The starting design was a 74-residue minibinder that laid its first two helices against an RNase H type-1 domain-containing protein from Physalacriaceae.

Target sequence: MLTKSDSKYVIGGLCFNLKCWENRGWIGISNSDVWKATVAALRQHNAPIFFQWVKGHSGDSGNEGADELAGRGAQLGEDEASPANVDIDHEFNVDGARLSTLTQSQAYNLLRMAAAKEERSSSQRIVAQVMAAVKEINGVEPMATRLWTSIHHKDVSRPIRGFLRKALQNTFKIGIFWERLGPQYAVRGECPHCKVPESMEHILLECNIEGQATLWKLVRELWEGKGQKWIQPSLGIALGATLIQIQNRKGDVDKAATRMYRILMTETIHLIWKIRCQRRIQRGDDDPSGWHTREEIRGLWITAMNRRLMIDRMLVDKRRYGSKALTKAVVLAMWKGTLLNEKALPEDWLDQSGVLVGIVPGCKRPRGRHRVPH

Starting binder sequence: MKDLFDDNDDISREKIIELFLEIKKYYKGQGLSEEEVQKQVYETAEDILNKLFPENDDEIEKELDELLEEVFKR

Folding the sequences together gives this model.
């Protein structure tokens, strides 16, 4: 018996709830196929299943099982939060309940169901933060379907779409994901410098390792250099940047500023994430001297901005791209105030060689409207 | 559509190859390693195809490697 046999009274409570579902023929029960498999496993063991999450619980395929849990969690979407009158957690806190009657497949399926429930709940909390942040800035709460559509905007690169989707779904292998695999893996879920559980909020906004603070300073300098009011980033603003609308003084949506904000924010948060990943995977947690320097981070960010500028300059050619071409006026307006030696450029600089983003060390105010002589 | 370019829009395969050759020149002019040039060209080329051919993820996936293979042969 997986749990102590003297716990059969609480097991009877679970069986009563499952019996009710079976008596209805599983009508209206989400993920009934998974529950039917679980019930079959419970009946084979004649006792409730003790839930103790450890790495290698299915030792023959532990890494595959952990990855499958992280990747498959949203698919198990049954809201079990409602059986409030059954104290299953109290039973599973009983010391040393036997696991010998539980098959590896049965344990894996139950762990998968628990992981899926937590991922749905955390995703719902993240989405709520995004909606609240967007409502505060735009003045109107967006429809939830608009969020998922907005991250597929043509200005958002495919790697960034994947990043945003996983961040909004809370499906990255960070933080609690590693703790749930077992104590031997818990250190992977901790920031190696700040000694707190990693989260998307920590990585993007709070981490004291060189990265996010430097990048947010650069973003602010560019944004204020265009004469825009700084919007302090939150998790909701960062992950909702594709929904945010920048308004002019009249309260109308400023297309150029809105496009600049979308590109600036999505490129920057993705770079913060890539820097964190490169640090943990390639540079290692054990030698901080190998971590990115402030100057390296600035260089990476300038490179990212210059890449977007180059793409925009190449794609304004209406003769080459017809209706697919970018609008010249929008591109000129969105990059205005950001260019190196901008006063020396003609008003229509799209055809000039060597046009680069001009955010250099130190804070820079917009240069204003400057016409090149000649 | 099987190919990204089959519907005879204003954008031909050759126009895209010419654009990717310009991108290759841009990155080679930065003194990057050959491996880093290939990485940067790949990422930039993918972004451009996503902008020019929205909602064509499967076709872009099929065509991108072949396009870049030709670009780097030249």
């Amino acid at each position: 018996m997986l749990t102590k046999s003297d716990s059969k009274y609480v097991i009877g409570g679970l069986c009563f709830n499952l019996k009710c579902w079976e008596n209805r023929g599983w009508i209206g029960i989400s993920n009934s196929d998974v529950w039917k498999a679980t019930v079959a496993a419970l009946r084979q063991h004649n006792a409730p299943i003790f839930f103790q999450w450890v790495k290698g619980h299915s030792g023959d395929s532990g890494n595959e099982g952990a990855d499958e849990l992280a990747g498959r969690g949203a698919q198990l979407g049954e809201d079990e939060a409602s059986p409030a009158n059954v104290d299953i957690d109290h039973e599973f806190n009983v010391d040393g309940a036997r696991l010998s009657t539980l098959t590896q497949s049965q344990a894996y399926n139950l762990l998968r169901m628990a992981a899926a429930k937590e991922e749905r709940s955390s995703s719902q909390r993240i989405v709520a933060q995004v909606m609240a942040a967007v409502k505060e800035i735009n003045g109107v709460e967006p429809m939830a379907t608009r969020l998922w559509t907005s991250i597929h905007h043509k200005d958002v690169s495919r790697p960034i779409r994947g990043f945003l989707r996983k961040a909004l779904q809370n499906t990255f292998k960070i933080g609690i994901f590693w703790e749930r695999l077992g104590p031997q893996y818990a250190v992977r879920g901790e920031c190696p410098h700040c000694k707190v559980p990693e989260s998307m909020e920590h990585i993007l906004l709070e981490c004291n390792i060189e990265g996010q603070a430097t990048l947010w300073k650069l973003v602010r300098e560019l944004w204020e250099g265009k004469g825009q009011k700084w919007i302090q980033p939150s998790l909701g603003i960062a992950l909702g940047a594709t929904l945010i609308q920048i308004q002019n003084r009249k309260g109308d949506v400023d297309k150029a500023a809105t496009r600049m904000y979308r590109i600036l924010m999505t490129e920057t948060i993705h770079l913060i994430w890539k820097i964190r990943c490169q640090r943990r995977i390639q540079r290692g947690d054990d030698d901080p001297s190998g971590w990115h320097t402030r100057e390296e981070i600035r260089g990476l960010w300038i490179t990212a901005m210059n890449r977007r500028l180059m793409i925009d300059r190449m794609l304004v050619d209406k003769r080459r791209y017809g209706s697919k071409a970018l609008t010249k006026a929008v591109v000129l307006a969105m990059w205005k105030g950001t260019l190196l030696n901008e006063k020396a450029l003609p008003e229509d600089w799209l055809d000039q060689s060597g046009v680069l983003v001009g955010i250099v060390p130190g804070c820079k105010r917009p240069r204003g409207r400057h016409r090149v002589p000649h | 559509m099987k190919d990204l370019f089959d519907d005879n829009d204003d954008i031909s395969r050759e126009k895209i190859i010419e654009l990717f050759l310009e991108i290759k020149k841009y990155y080679k002019g930065q003194g990057l390693s050959e491996e880093e040039v290939q990485k940067q060209v790949y990422e930039t080329a993918e972004d451009i195809l996503n902008k020019l051919f929205p909602e064509n993820d499967d076709e872009i996936e099929k065509e991108l490697d072949e396009l870049l293979e030709e670009v780097f042969k030249r």

All structures were predicted, and gains or losses in binding were judged by computation rather than at the bench. Below, residues numbered up to 74 belong to the binder and higher numbers to the target.

Binder helix 1 placed L19, I23, Y26 and Y27 against the target's M310 and M314, while helix 2 covered I311 and L315 with T44, I48, K51 and L52. Y321 met I11, L19 and L52. Around this largely nonpolar patch, salt bridges joined E18 and E22 to R320, E46 to R158, D47 to R307, and K51 to D155. Each candidate was made from the best design so far, the parent, and compared with it.

With K51D, predicted binding came out far weaker than for the parent. K51, in helix 2, had paired with D155 and rested against I311 and L315, although it also lay near the positive R259 and R308. The candidate could not be placed reliably on the target. Aspartate probably lacked the length to cover the nonpolar residues and would have presented a like charge to D155.

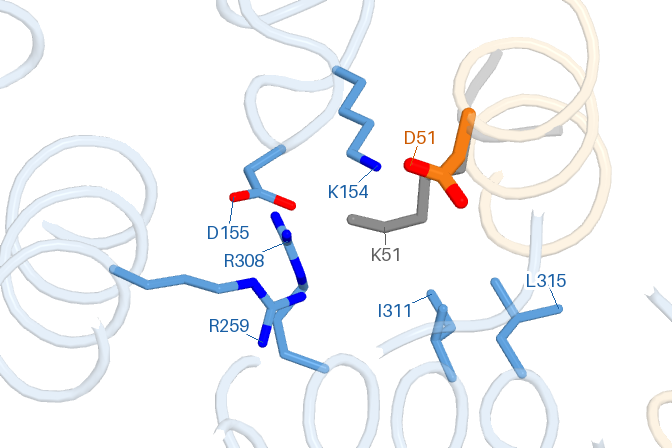
K51D, overlaid on the parent's pose, is shown near D155, R259, R308, I311 and L315, with the old side chain gray, the new one orange and target residues blue. In every panel, a dashed line is a polar contact in that particular model; a bond that most other predictions lack is treated as absent in the text.

Relative to the parent, I11R, L19A, E22P and Y26L together made the predicted interaction much weaker. No dependable pose emerged. The original residues had contacted Y321 and K324 (I11), M314 and Y321 (L19), R320 (E22) and M310 (Y26). Lost nonpolar surface, an arginine beside K324 and a proline within helix 1 were all plausible causes, but could not be separated.

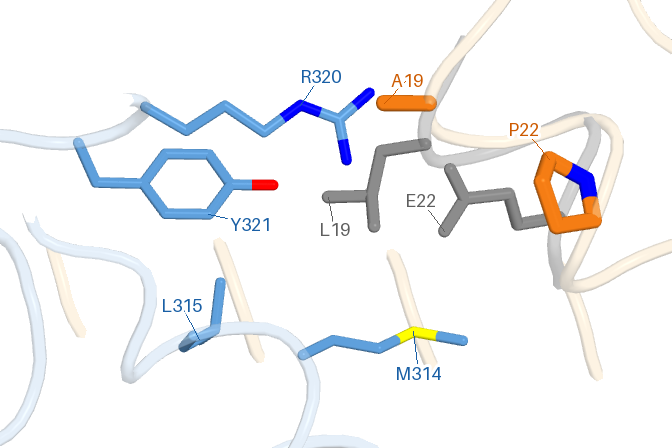
L19A and E22P are overlaid on the parent's pose beside M314, L315, R320 and Y321.

The candidate carrying K15D and E22K was predicted to bind more tightly and became the parent. In helix 1, K15 had only grazed R320, whereas D15 lay against it and formed a salt bridge. K22 gave up the glutamate's bridge to R320 and leaned on M314 instead. The pair thus moved the acidic partner along the helix and added packing, which apparently outweighed the loss of contact between E46 and R158 and between K51 and I311.

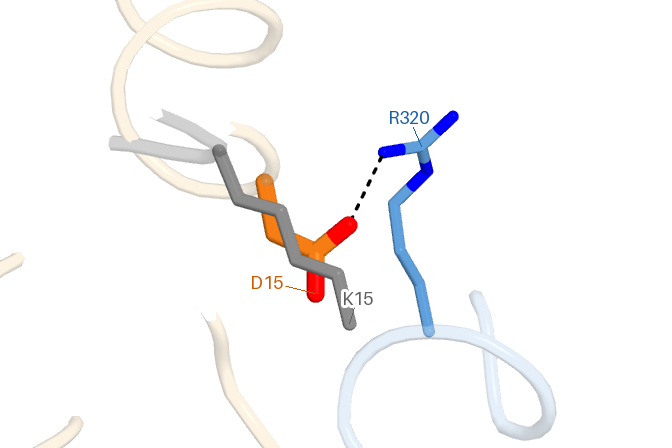
K15D is shown with the target's R320.

Predicted binding strength for N50E with K51D was far lower than for the parent. E50 added a salt bridge to the existing contact with R158, and E46 regained its own. D51, however, touched K154 in place of the lysine's partners D155, L315 and L326. Since K51D had also been damaging alone, it was the likelier cause.

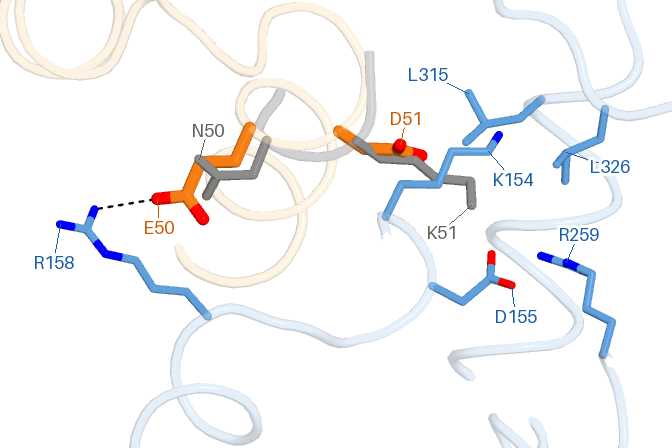
N50E and K51D are shown among K154, D155, R158, R259, L315 and L326.

With L19M, I23Y, Y26Q and T44D, modelled binding fell far below the parent's. The candidate's position on the target was uncertain. L19 and I23 had covered M314, Y26 had covered M310, and T44 had hydrogen-bonded to R307 while touching I311. Adding polarity and a charge to this greasy surface may have been costly, although no individual change could be blamed.

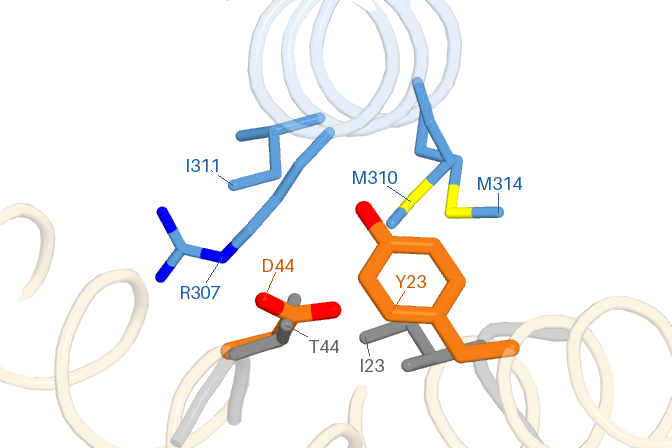
I23Y and T44D are overlaid on the parent's pose near R307, M310, I311 and M314.

Against the parent, D15E and L19F greatly weakened the predicted interaction. Again there was no reliable pose, even though both changes preserved chemical character. A longer acid may have suited R320 less well than D15 did, or an aromatic ring may not have fitted where L19 met M314.

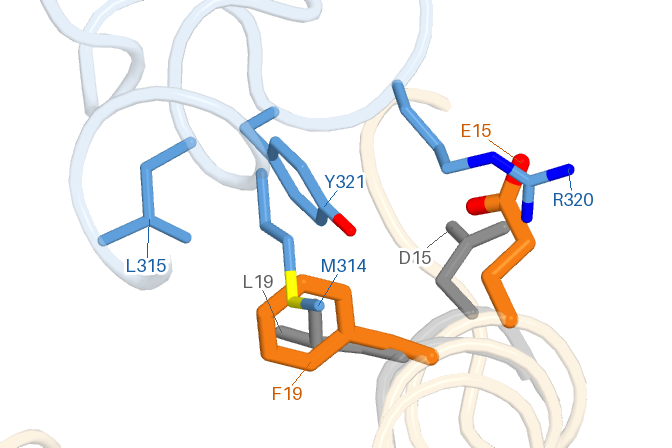
D15E and L19F are overlaid on the parent's pose beside M314, L315, R320 and Y321.

The K22V and P54Q candidate was expected to bind far more loosely than the parent. V22 still touched M314, the loop residue at 54 exchanged a marginal contact with K324 for one with K154, and L52 gained contact with Y321. These contacts did not explain the drop. Valine's modest helix propensity or the loss of proline's rigidity may have contributed.

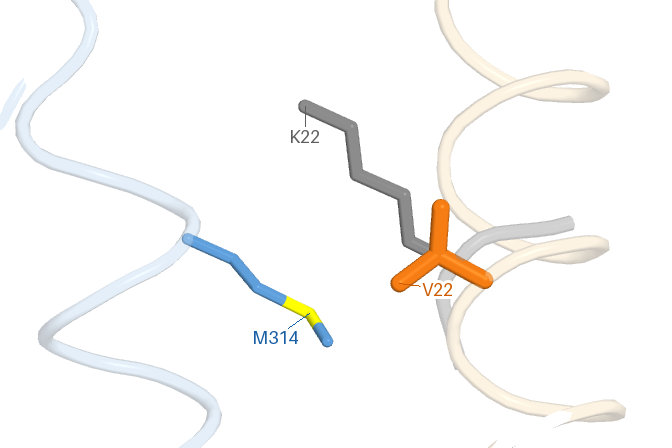
K22V is shown with the target's M314.

Computed binding strength for T44L with D57S was much lower than for the parent. L44 replaced the threonine's hydrogen bond with packing against R307 and reached M310 as well as I311. In helix 3, S57 lost the aspartate's salt bridge to R158 and found no lasting partner. Either crowding at 44 or the missing charge at 57 could have been responsible.

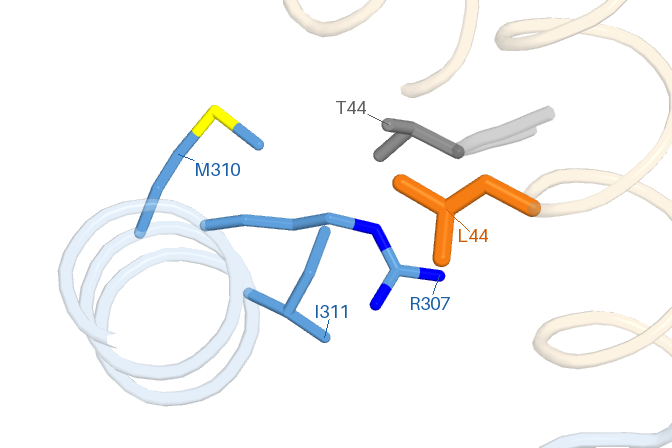
T44L is shown against R307, M310 and I311.

With D57E, predicted binding came out about equal to the parent's, and the change was not kept. The glutamate lost the bridge to R158 and only brushed R161, while L19 gained contact with Y321 and F53 with K324. That bridge therefore appeared dispensable here, or was offset by the new packing.

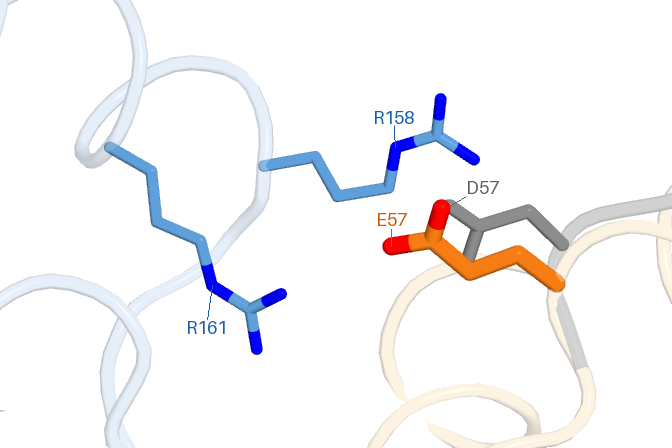
D57E is shown near R158 and R161.

Relative to the parent, D9T, I11L, I23L and E43T made the predicted interaction weaker. T9 lost the aspartate's contact and salt bridge with K324, while L11 retained the contacts with Y321 and K324. Residue 23 switched from M314 to M310, K22 also left M314, and residue 43 stayed marginal to R307. Reduced coverage of M314 was one possible cause, despite new contacts from L19 to Y321 and E46 to R158.

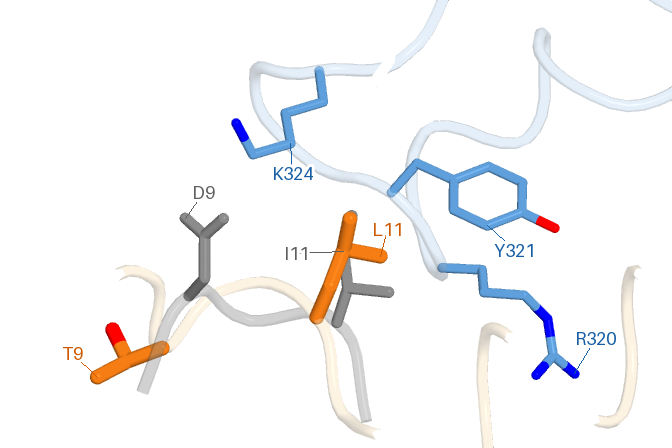
D9T and I11L are shown near R320, Y321 and K324.

The T44A candidate was predicted to be a tighter binder and became the parent. Alanine gave up the hydrogen bond to R307 and the contact with I311, and simply rested against R307. The pose shifted, bringing L19 onto Y321, I23 onto M310 and E46 into a salt bridge with R158. A small side chain probably let the helices settle more favorably, consistent with the poor predictions for candidates containing the larger L44 or D44.

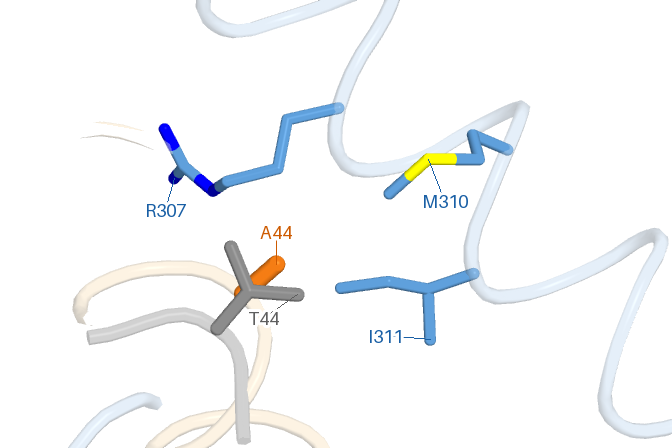
T44A is shown beside R307, M310 and I311.

Modelled binding strength for D10E with D57E was lower than for the parent. Loop residue D10 had scarcely reached R320, and E10 formed hydrogen bonds with S323. D57 had by now bridged both R158 and R161, whereas E57 merely lay against R158. The pose moved, separating A44 from R307 and breaking the E46 bridge to R158 and the N50 hydrogen bond to the V156 backbone. These losses apparently outweighed the gain, although D57E alone had been neutral in the earlier parent.

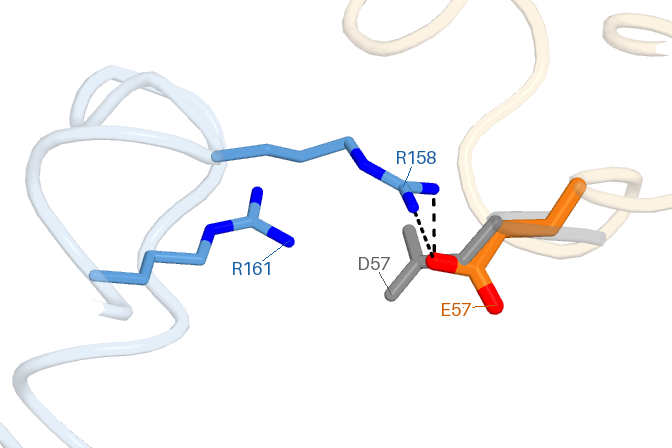
D57E is shown with the target's R158 and R161.

With D9N and E18Q, predicted binding was about level with the parent's, and neither change was kept. Swapping the acids for amides removed their respective salt bridges to K324 and R320. These pairings seemed to add little, perhaps because they were exposed to solvent and D15 remained available to R320.

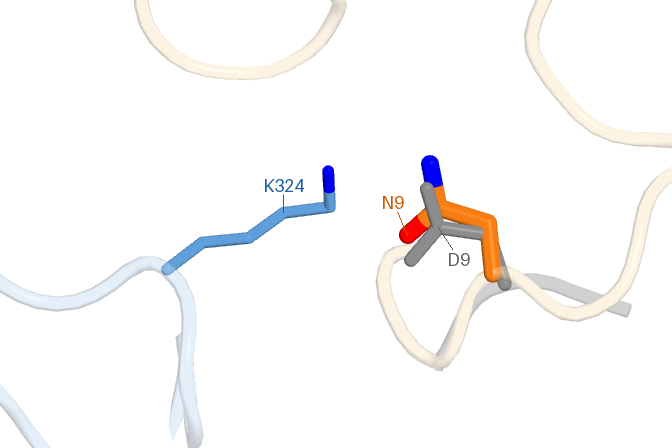
D9N is shown near K324, with the parent overlaid on the candidate's pose.

Compared with the parent, Y26A weakened the predicted interaction. The tyrosine in helix 1 had packed against M310, whereas alanine made only glancing contact with M310 and M314. As the sole change, it indicated that a large side chain was useful here, probably by shielding the methionine from water.

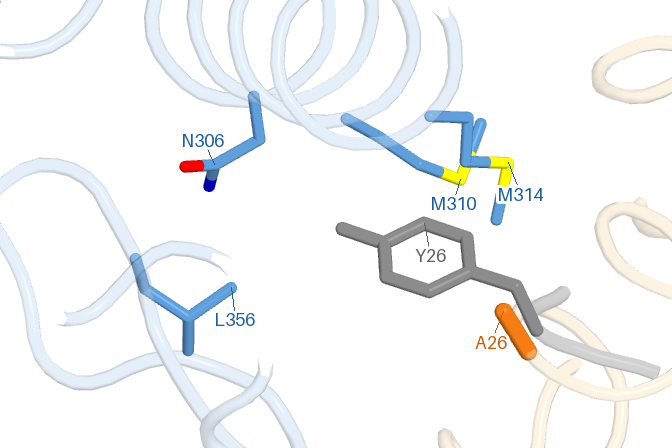
Y26A is shown among N306, M310, M314 and L356.

The candidate combining D9E, Q30F, E46D and I48V was expected to bind more tightly and became the parent. E9 lost the bridge to K324, and F30 just reached L356 where glutamine had made no lasting contact. D46 kept the bridge to R158 but no longer touched P159, V48 still met I311, and D57 lost its bridge to R158. The contacts gave no clear reason for the gain, and no single change could be credited.

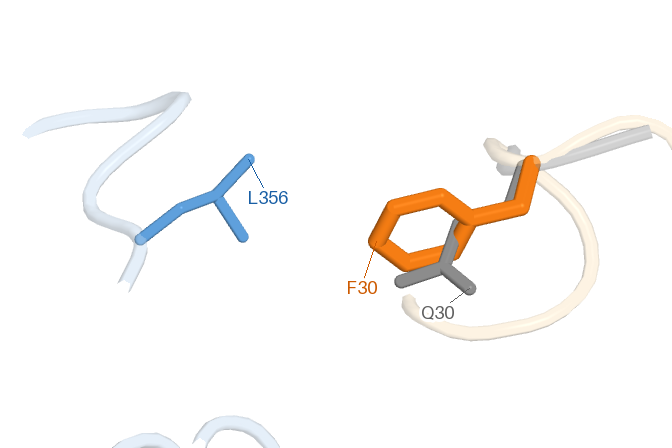
Q30F is shown with the target's L356.

This candidate was the best overall, carrying D9E, K15D, E22K, Q30F, T44A, E46D and I48V. It had a confidently modelled interface and was predicted to bind far more strongly than the starting design.

Final binder sequence: MKDLFDDNEDISREDIIELFLKIKKYYKGFGLSEEEVQKQVYEAADDVLNKLFPENDDEIEKELDELLEEVFKR

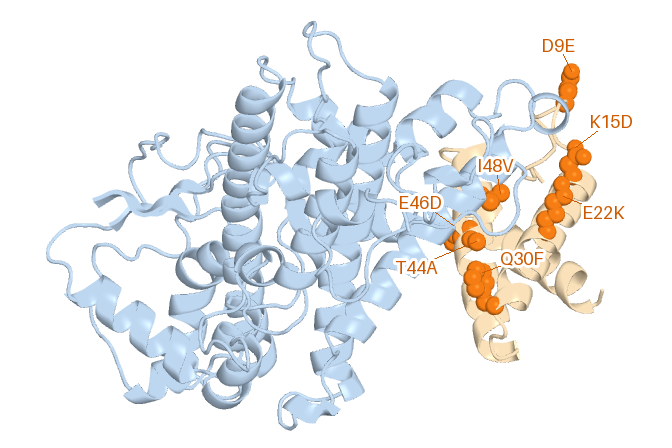
The final complex is shown with the target pale blue, the binder pale orange and side chains that differ from the start as orange spheres.

Overall, the predictions favored close nonpolar coverage of the target's M310, I311, M314, L315 and Y321. Binder residues I11, L19, I23, Y26, Y27, V48 and L52 supplied it, helped by the stem of K22. The clearest preferences, each tested alone, were tyrosine over alanine at 26, alanine over threonine at 44, and lysine over aspartate at 51, where the long side chain both packed and paired with D155.

Around that core, the favored design offered acids to the target's arginines: D15 to R320, E43 and D47 to R307, D46 and E61 to R158, and D57 to R161. N50 also hydrogen-bonded to the backbone of K154 and V156. Extra salt bridges did not guarantee a predicted gain, and those from positions 9 and 18 appeared expendable. The predictions argued against aspartate at 51 and against trimming Y26. Less certainly, because other changes accompanied them, they disfavored larger residues at 44, replacements for L19 or I23, and proline within helix 1.